# Fitting a minibinder to the pyocin activator PrtN

An arginine sits among the leucines on one helix of our target, offering a binder both a charged tip and a long hydrocarbon stem. The target is the pyocin activator protein PrtN from Alteromonadales, and the binder is a helical protein of 88 residues.

Target sequence: MITETTLPNVVQLAEKLEASLMVQYGPVIGGSNLHKALGYVSSGAFRQAVYKKTLPIAVFSIENRRGKFALTKDVALWLATQRMQLQVG

Starting design: MSEIQEVMQDAMAIIKKLEKALKKGDKKASKKYARQLMILMPIIVLLGIQEGNGEEPRRLLDKMFDAFENEKDMKKIVKEVRKYLESQ

The predicted pose of the binder on its target:
């Protein structure tokens, strides 16, 4: 289902962002790279969002790895969506 | 105007609001605008990488994260980011 936040412009931007993110981090992003990519100003702010379950995308754990992870494609789409919502014109 | 230029233009609008909030000591507004800028700056980095121009915005973004993590005065790095955006 496509919402207004997944308009063609958003999808095109998300594809560009995913390409760059994939080169840098691969298909999964975690740790400090994740909270920075989601625009959290600190690791503490990110941990609070995890605890309060207010993260904007799905995150998951990986066996024998510390911290939370997210799919690179989900981060890219979220950033593109935020870009559209922050356009002030 | 290219897509990265449009993002930079919006970042410029937000950084001006952030500078005003920092000058007034308005902590709530400063945090709001800083978060918005911290969303736009990674986009500028990622798009810039595709054009070979990701290094400087990444450096600035890292300095912003450092300032927030260590509770440093944001005014200097915010001015650096504004000057960078003006040069683009």
């Amino acid at each position: 289902m496509i919402t207004e936040t997944t308009l063609p412009n958003v999808v095109q931007l998300a594809e560009k962002l995913e390409a760059s993110l994939m080169v840098q981090y691969g298909p999964v992003i975690g740790g400090s790279n994740l909270h920075k990519a989601l625009g959290y100003v600190s690791s503490g702010a990110f941990r609070q969002a995890v605890y309060k379950k207010t993260l904007p995308i799905a995150v998951f754990s990986i066996e024998n790895r510390r911290g939370k992870f997210a799919l690179t494609k989900d981060v890219a789409l979220w950033l593109a969506t935020q870009r559209m919502q922050l356009q002030v014109g | 105007m290219s897509e990265i230029q449009e993002v930079m233009q919006d970042a410029m609008a937000i950084i001006k609001k952030l500078e005003k909030a920092l000058k007034k000591g308005d902590k709530k507004a400063s945090k709001k605008y800083a978060r918005q800028l911290m969303i736009l700056m990674p986009i500028i980095v990622l798009l810039g990488i595709q054009e070979g121009n990701g290094e400087e915005p990444r450096r600035l973004l890292d300095k912003m994260f450092d300032a927030f993590e260590n509770e440093k005065d944001m005014k200097k790095i915010v001015k650096e980011v504004r000057k960078y955006l003006e040069s683009q």

Every structure and binding outcome here is predicted, not measured. Each trial alters the best design so far. Target residues, such as that arginine, target Arg83, are marked as the target's; all others are the binder's.

## Trial 1: Asp10 to Glu, Ala13 to Val, Arg35 to Glu, Phe65 to Leu

Are these changes good or bad for binding?

Prediction: Bad. The starting design stays.

Arg35 hydrogen-bonds to the backbone of target Leu38 and Gly39, whereas Glu35 only grazes target Val41. Glutamate cannot donate such bonds, which may explain the loss. Glu10 keeps the salt bridge to target Arg83, Leu65 keeps the phenylalanine's partners, and Val13 gains a contact with target Val88.

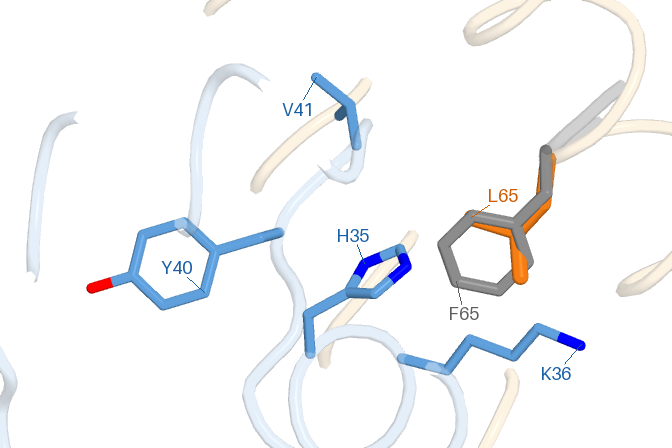
Phe65 to Leu beside target Lys36 and Val41, with the old side chain gray, the new one orange and target residues blue. Only one of the repeated predictions is pictured each time, with dashes for its possible hydrogen bonds; a bond that most other predictions lack is treated as absent in the text.

## Trial 2: Glu6 to Asn, Ile43 to Thr, Leu47 to Phe, Glu69 to Ala

Would this set compromise the binder's hold?

Prediction: Yes, probably severely. It is dropped.

The variant has no reliable placement on the target, leaving only the old contacts as clues. Ile43 rests against target Leu17, Leu79 and Arg83, and Leu47 against target Leu13, Lys16 and Leu17. A small polar threonine and a rigid ring may both suit this greasy patch poorly.

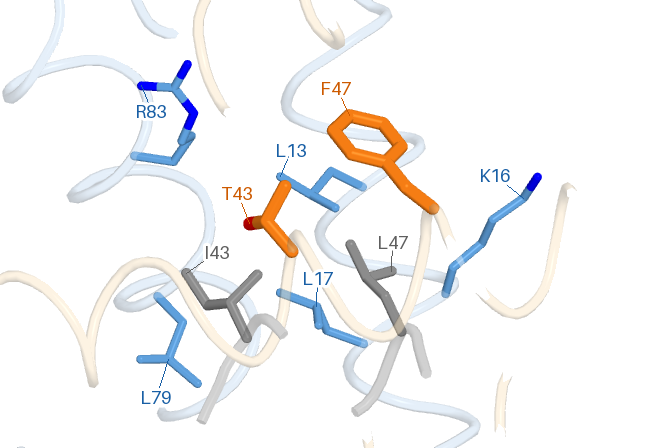
Ile43 to Thr and Leu47 to Phe, with target Leu13, Leu17 and Leu79.

## Trial 3: Glu3 to Met, Val7 to Thr, Asp10 to Val, Ile14 to Arg

What do these first-helix changes do to the interaction?

Prediction: They tighten it. All four are carried forward.

Met3 trades a salt bridge with target Lys16 for packing across target Gln12, Leu13 and Lys16. Val10 gives up the bridge to target Arg83 and settles on target Leu86 and Gln87. That arginine finds other partners: a hydrogen bond from Thr7 and a salt bridge from Glu6. Arg14 reaches the backbone of target Leu86 and Gly89, where isoleucine had no lasting contact. Broader coverage plausibly helps, though no single change can take the credit.

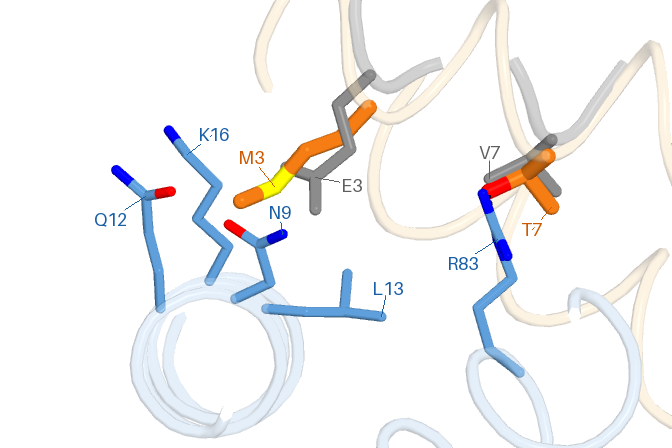
Glu3 to Met and Val7 to Thr, with target Gln12, Leu13, Lys16 and Arg83.

## Trial 4: Ile15 to Leu, Pro42 to Ile, Glu69 to His, Lys76 to Glu

Should these changes raise or lower binding, relative to the best design so far?

Prediction: Raise it, most likely. All four are kept.

Pro42 only brushes target Lys36, while Ile42 packs against target Leu79. Replacing proline also restores a backbone hydrogen-bond donor, which may steady the second helix. His69 loses the glutamate's contacts with target Ser42 and Ser43 and just skims target Val41. Positions 15 and 76 make no lasting contact before or after. Elsewhere, Arg14 loses its bond to target Leu86.

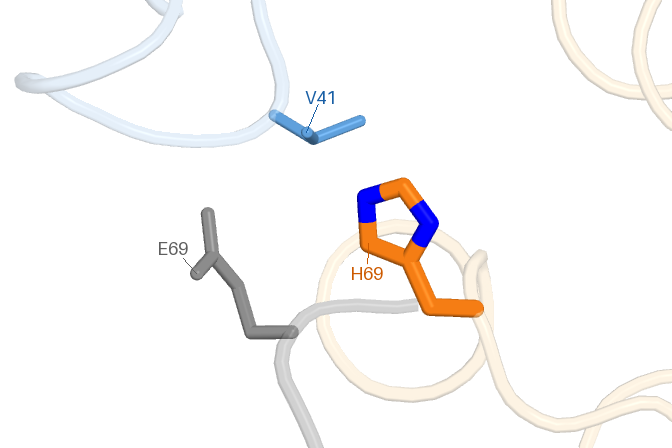
Glu69 to His near target Val41, with the old binder laid onto the new pose.

## Trial 5: Glu6 to Asp, Val10 to Ala, Leu40 to Phe, Leu47 to Met

Is complex formation favored or disfavored by this set?

Prediction: Disfavored. The trial 4 design stays.

Ala10 no longer reaches target Leu86 and Gln87, and Met47 retains only target Leu13, losing target Lys16 and Leu17. Positions 6 and 40 keep their partners, so thinner packing at 10 and 47 is a likely cause.

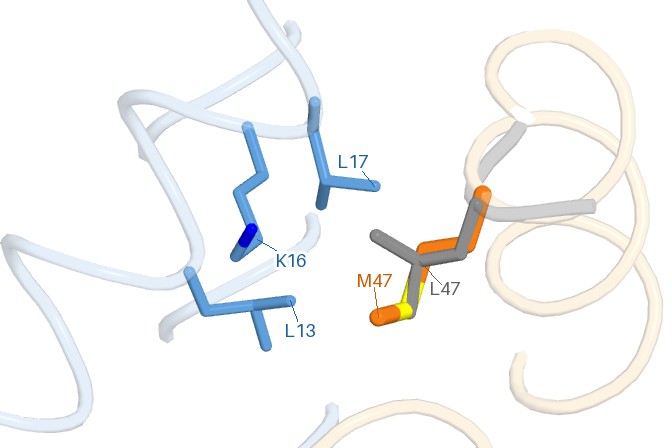
Leu47 to Met, with target Leu13, Lys16 and Leu17.

## Trial 6: Ile39 to Val, Leu40 to Phe, Phe68 to Glu, His69 to Thr

Is this combination good or bad for binding?

Prediction: Bad, so it is set aside.

Shortening Ile39 shifts its contact from target Trp78 and Gln82 to target Leu86. Glu68 puts a charge against target Val41, where an aromatic ring lay. Either could outweigh Thr69's new hydrogen bond to that valine's backbone. Phe40 again keeps the leucine's partners.

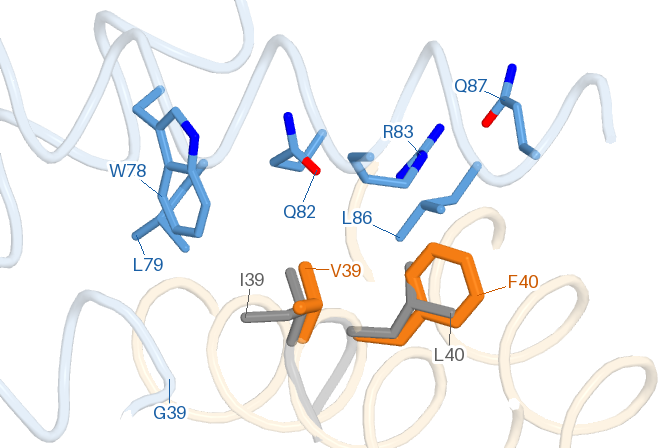
Ile39 to Val and Leu40 to Phe, with target Trp78, Gln82, Arg83 and Leu86.

## Trial 7: Gln36 to Val, Ile42 to Leu, Leu47 to Phe, Ile49 to Pro

Would these changes weaken the binder's grip?

Prediction: Yes, probably by a lot. None is kept.

No dependable complex emerges, so the cause is uncertain. Ile49 makes only glancing contact with target Ser20 and Gln24, but proline there could distort the helix that supplies much of the interface. Phe47 may also crowd the patch around target Leu17.

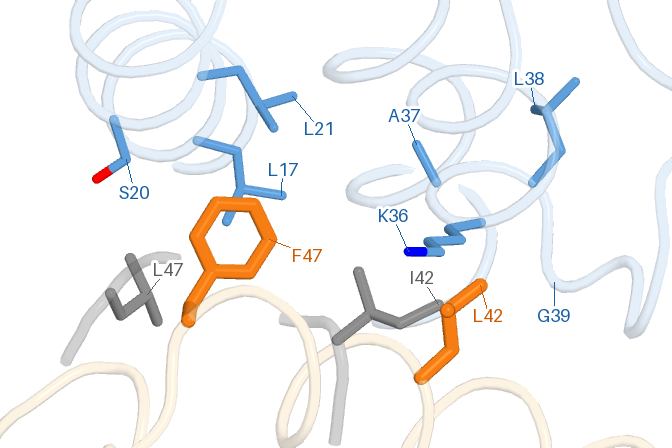
Ile42 to Leu and Leu47 to Phe, with target Leu17, Ser20, Ala37 and Leu38.

## Trial 8: Glu6 to Leu, Thr7 to Tyr, Arg35 to Gln, Met38 to Glu

What does this set do to the interaction?

Prediction: It loosens it greatly, and is discarded.

Leu6 gains target Pro8, and Tyr7 adds target Leu13 while still bonding to target Arg83. However, Gln35 loses the arginine's backbone bonds, and Val10 and Arg14 lose their contacts, perhaps because the bulky tyrosine displaces the first helix. Position 38 remains marginal.

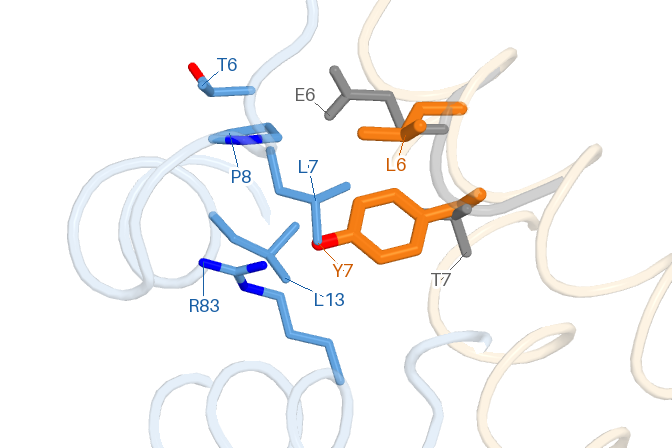
Thr7 to Tyr and Glu6 to Leu, with target Pro8, Leu13 and Arg83.

## Trial 9: Met3 to Ile, Arg14 to Ala, Ile39 to Phe, Phe68 to Leu

Would binding rise or fall with these changes?

Prediction: Fall, most likely. The best design so far stands.

Ile3 loses target Gln12, and Ala14 cannot bond to target Gly89. Phe39 keeps target Trp78 but exchanges target Gln82 for Gly39, while Leu68 offers target Val41 a smaller side chain. Several modest losses may add up.

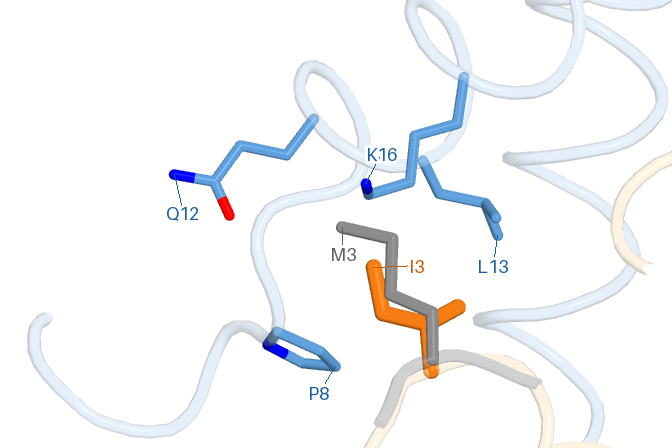
Met3 to Ile, with target Gln12, Leu13 and Lys16.

## Trial 10: Arg14 to Ile, Met38 to Ile, Ile49 to Ala, Asn70 to Ser

Do these changes favor or disfavor the complex?

Prediction: Neither; it forms about as well. They are not adopted.

Positions 38, 49 and 70 touch the target lightly or not at all, before and after. Ile14 gives up the hydrogen bond to target Gly89, suggesting that this bond at the end of the target chain contributes little.

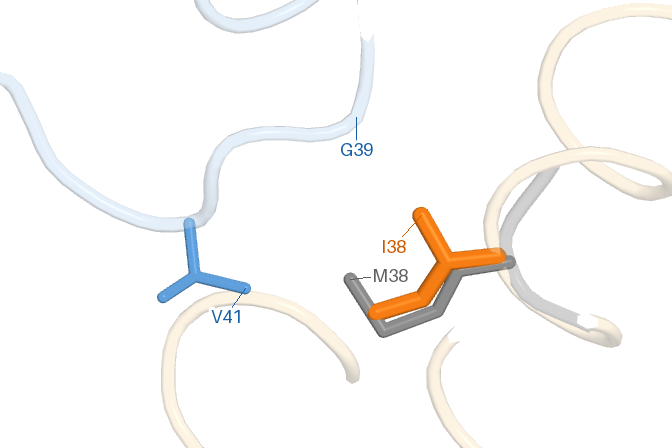
Met38 to Ile, with target Gly39 and Val41.

## Trial 11: Met3 to Leu, Glu6 to Phe, Leu40 to Val, Gln50 to Arg

Is this set good or bad for binding?

Prediction: Very bad. It is dropped.

The binder's position becomes too uncertain to read contacts from. Gln50 had bonded to the backbone of target Lys16, so arginine might bring like charges together. Valine may also be too short to replace Leu40 against target Arg83 and Leu86.

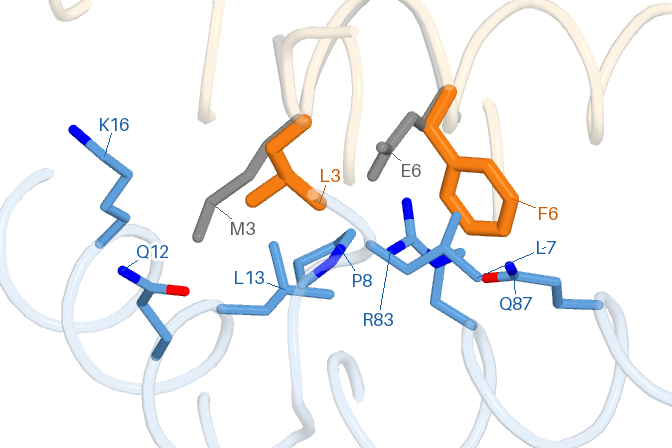
Met3 to Leu and Glu6 to Phe near target Leu13, Lys16 and Arg83, with the variant laid onto the earlier design's pose.

## Trial 12: Glu6 to Met, Arg14 to Glu, Met38 to Ile, Leu40 to His

Would these changes compromise the hold on the target?

Prediction: Yes, probably. None is carried forward.

The contacts offer no clear explanation. Glu14 swaps the bond to target Gly89 for contact with target Leu86, Ile38 meets target Gly39, and Met6 stays peripheral. His40 still lies against target Arg83 and Leu86, though its polar ring may suit them less than leucine does.

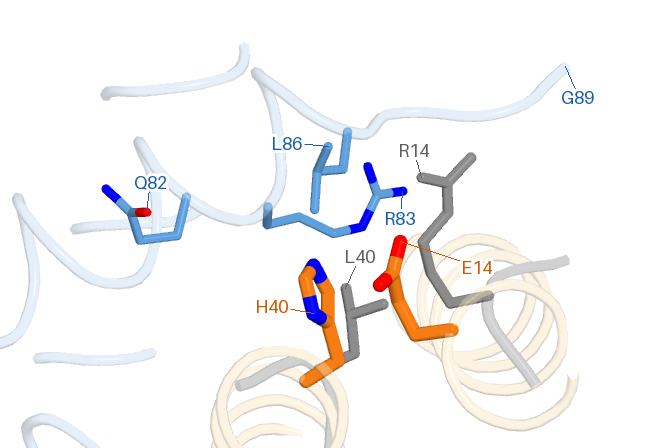
Leu40 to His and Arg14 to Glu, with target Arg83, Leu86 and Gly89.

## Trial 13: Glu6 to Arg, Arg35 to Lys, Ile42 to Leu, Phe68 to Tyr

How does the interaction respond to this set?

Prediction: It loosens. The trial 4 design stays.

Lys35 preserves the charge but loses the backbone bonds to target Leu38 and Gly39, hinting that arginine's forked, hydrogen-bonding tip is what matters. Leu42 keeps target Leu79 and adds target Ala37, while Tyr68 stays on target Val41. Arg6 puts a positive charge near target Arg83, another possible cost.

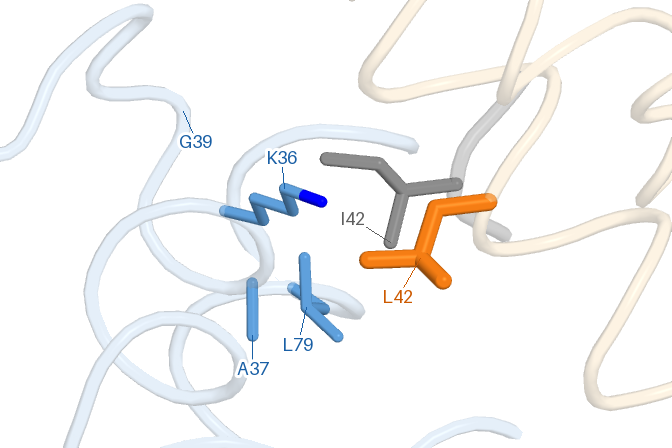
Ile42 to Leu, with target Ala37 and Leu79.

## Trial 14: Met3 to Tyr, Ile39 to Val, Ile43 to Trp, Leu47 to Tyr

Should this combination raise or lower binding?

Prediction: Lower it sharply, most likely. It is discarded.

There is no trustworthy bound arrangement to inspect. Ile43 and Leu47 sit a helical turn apart and share target Leu17, so two large rings there could plausibly hold the proteins apart. The effects of Tyr3 and Val39 cannot be separated out.

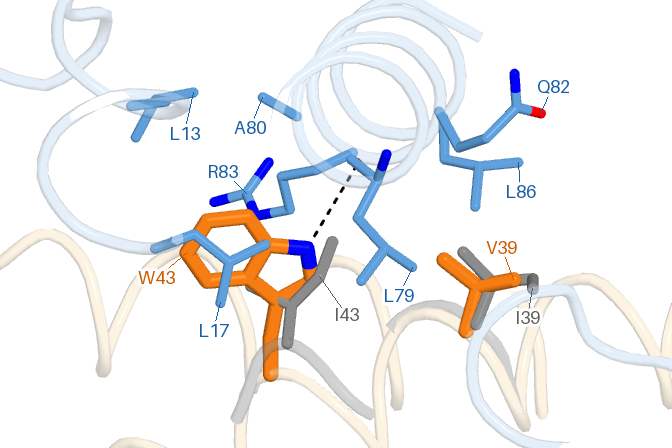
Ile43 to Trp and Ile39 to Val, with target Leu17, Leu79, Gln82 and Arg83.

## Trial 15: Met3 to Leu, Thr7 to Val, Val10 to Asp, Arg14 to Lys

Is complex formation favored or disfavored here?

Prediction: Neither; it is about the same. The changes are not kept.

Val7 loses the hydrogen bond to target Arg83, but Asp10 gives up its packing to restore a salt bridge there. Lys14 trades the bond to target Gly89 for contact with target Leu86, and Leu3 retains target Leu13 and Lys16. Gains and losses seem to balance.

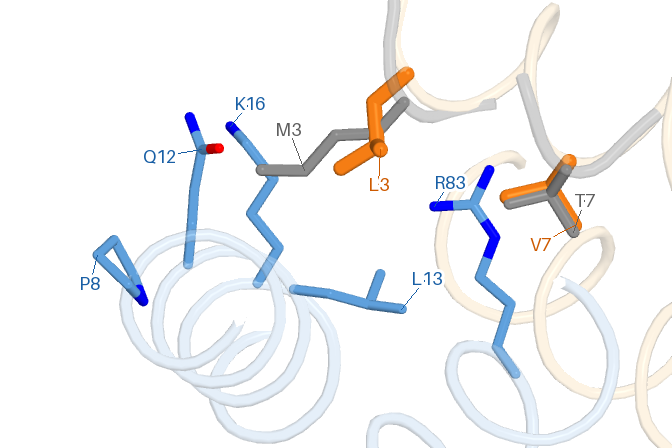
Met3 to Leu and Thr7 to Val, with target Leu13, Lys16 and Arg83.

## Trial 16: Arg14 to Glu, Gln36 to Glu, Leu46 to Asp, Gln50 to Leu

Are these changes good or bad for binding?

Prediction: Neither. The best design so far remains.

Asp46 loses packing with target Leu17 and Ser20, but keeps target Leu21 and gains a hydrogen bond to target Gln24. Leu50 makes the opposite trade, packing against target Lys16 instead of bonding to its backbone, so the two may offset each other. Glu36 stays on target Leu86, which Glu14 only grazes.

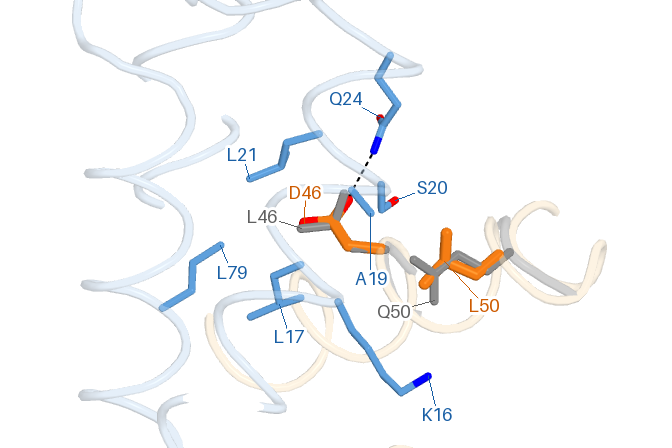
Leu46 to Asp and Gln50 to Leu, with target Lys16, Ser20, Leu21 and Gln24.

## The final design

The overall best comes from trial 4 and is predicted to bind far better than the start. It carries Glu3 to Met, Val7 to Thr, Asp10 to Val, Ile14 to Arg, Ile15 to Leu, Pro42 to Ile, Glu69 to His and Lys76 to Glu.

Final sequence: MSMIQETMQVAMARLKKLEKALKKGDKKASKKYARQLMILMIIIVLLGIQEGNGEEPRRLLDKMFDAFHNEKDMKEIVKEVRKYLESQ

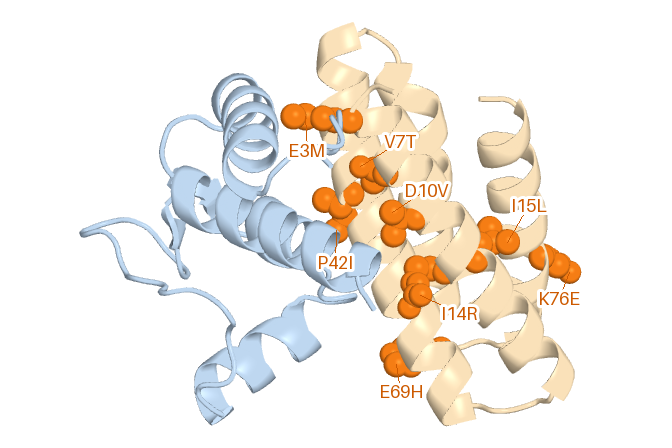
The final complex, with the target pale blue, the binder pale orange and side chains that differ from the start as orange spheres.

## What PrtN wants from a binder

Because the changes come in groups, lessons about single positions are inferences. The predictions favor a second helix lined with branched aliphatic side chains: Ile39 on target Trp78, Leu40 on target Leu86, Ile42 and Ile43 on target Leu79, and Leu47 on target Leu13 and Leu17. They also favor Arg35 bonding to the target backbone, and Phe65 and Phe68 covering target Val41.

On the first helix, they favor a nonpolar residue at 3 and a polar partner for target Arg83, either Thr7 or Asp10. Positions 14, 46 and 50 appear to accept quite different chemistry in some combinations.

The predictions argue against aromatic rings at 43 or 47, threonine at 43, proline within the second helix, and replacing Arg35, Ile39 or Leu40, even with a close relative.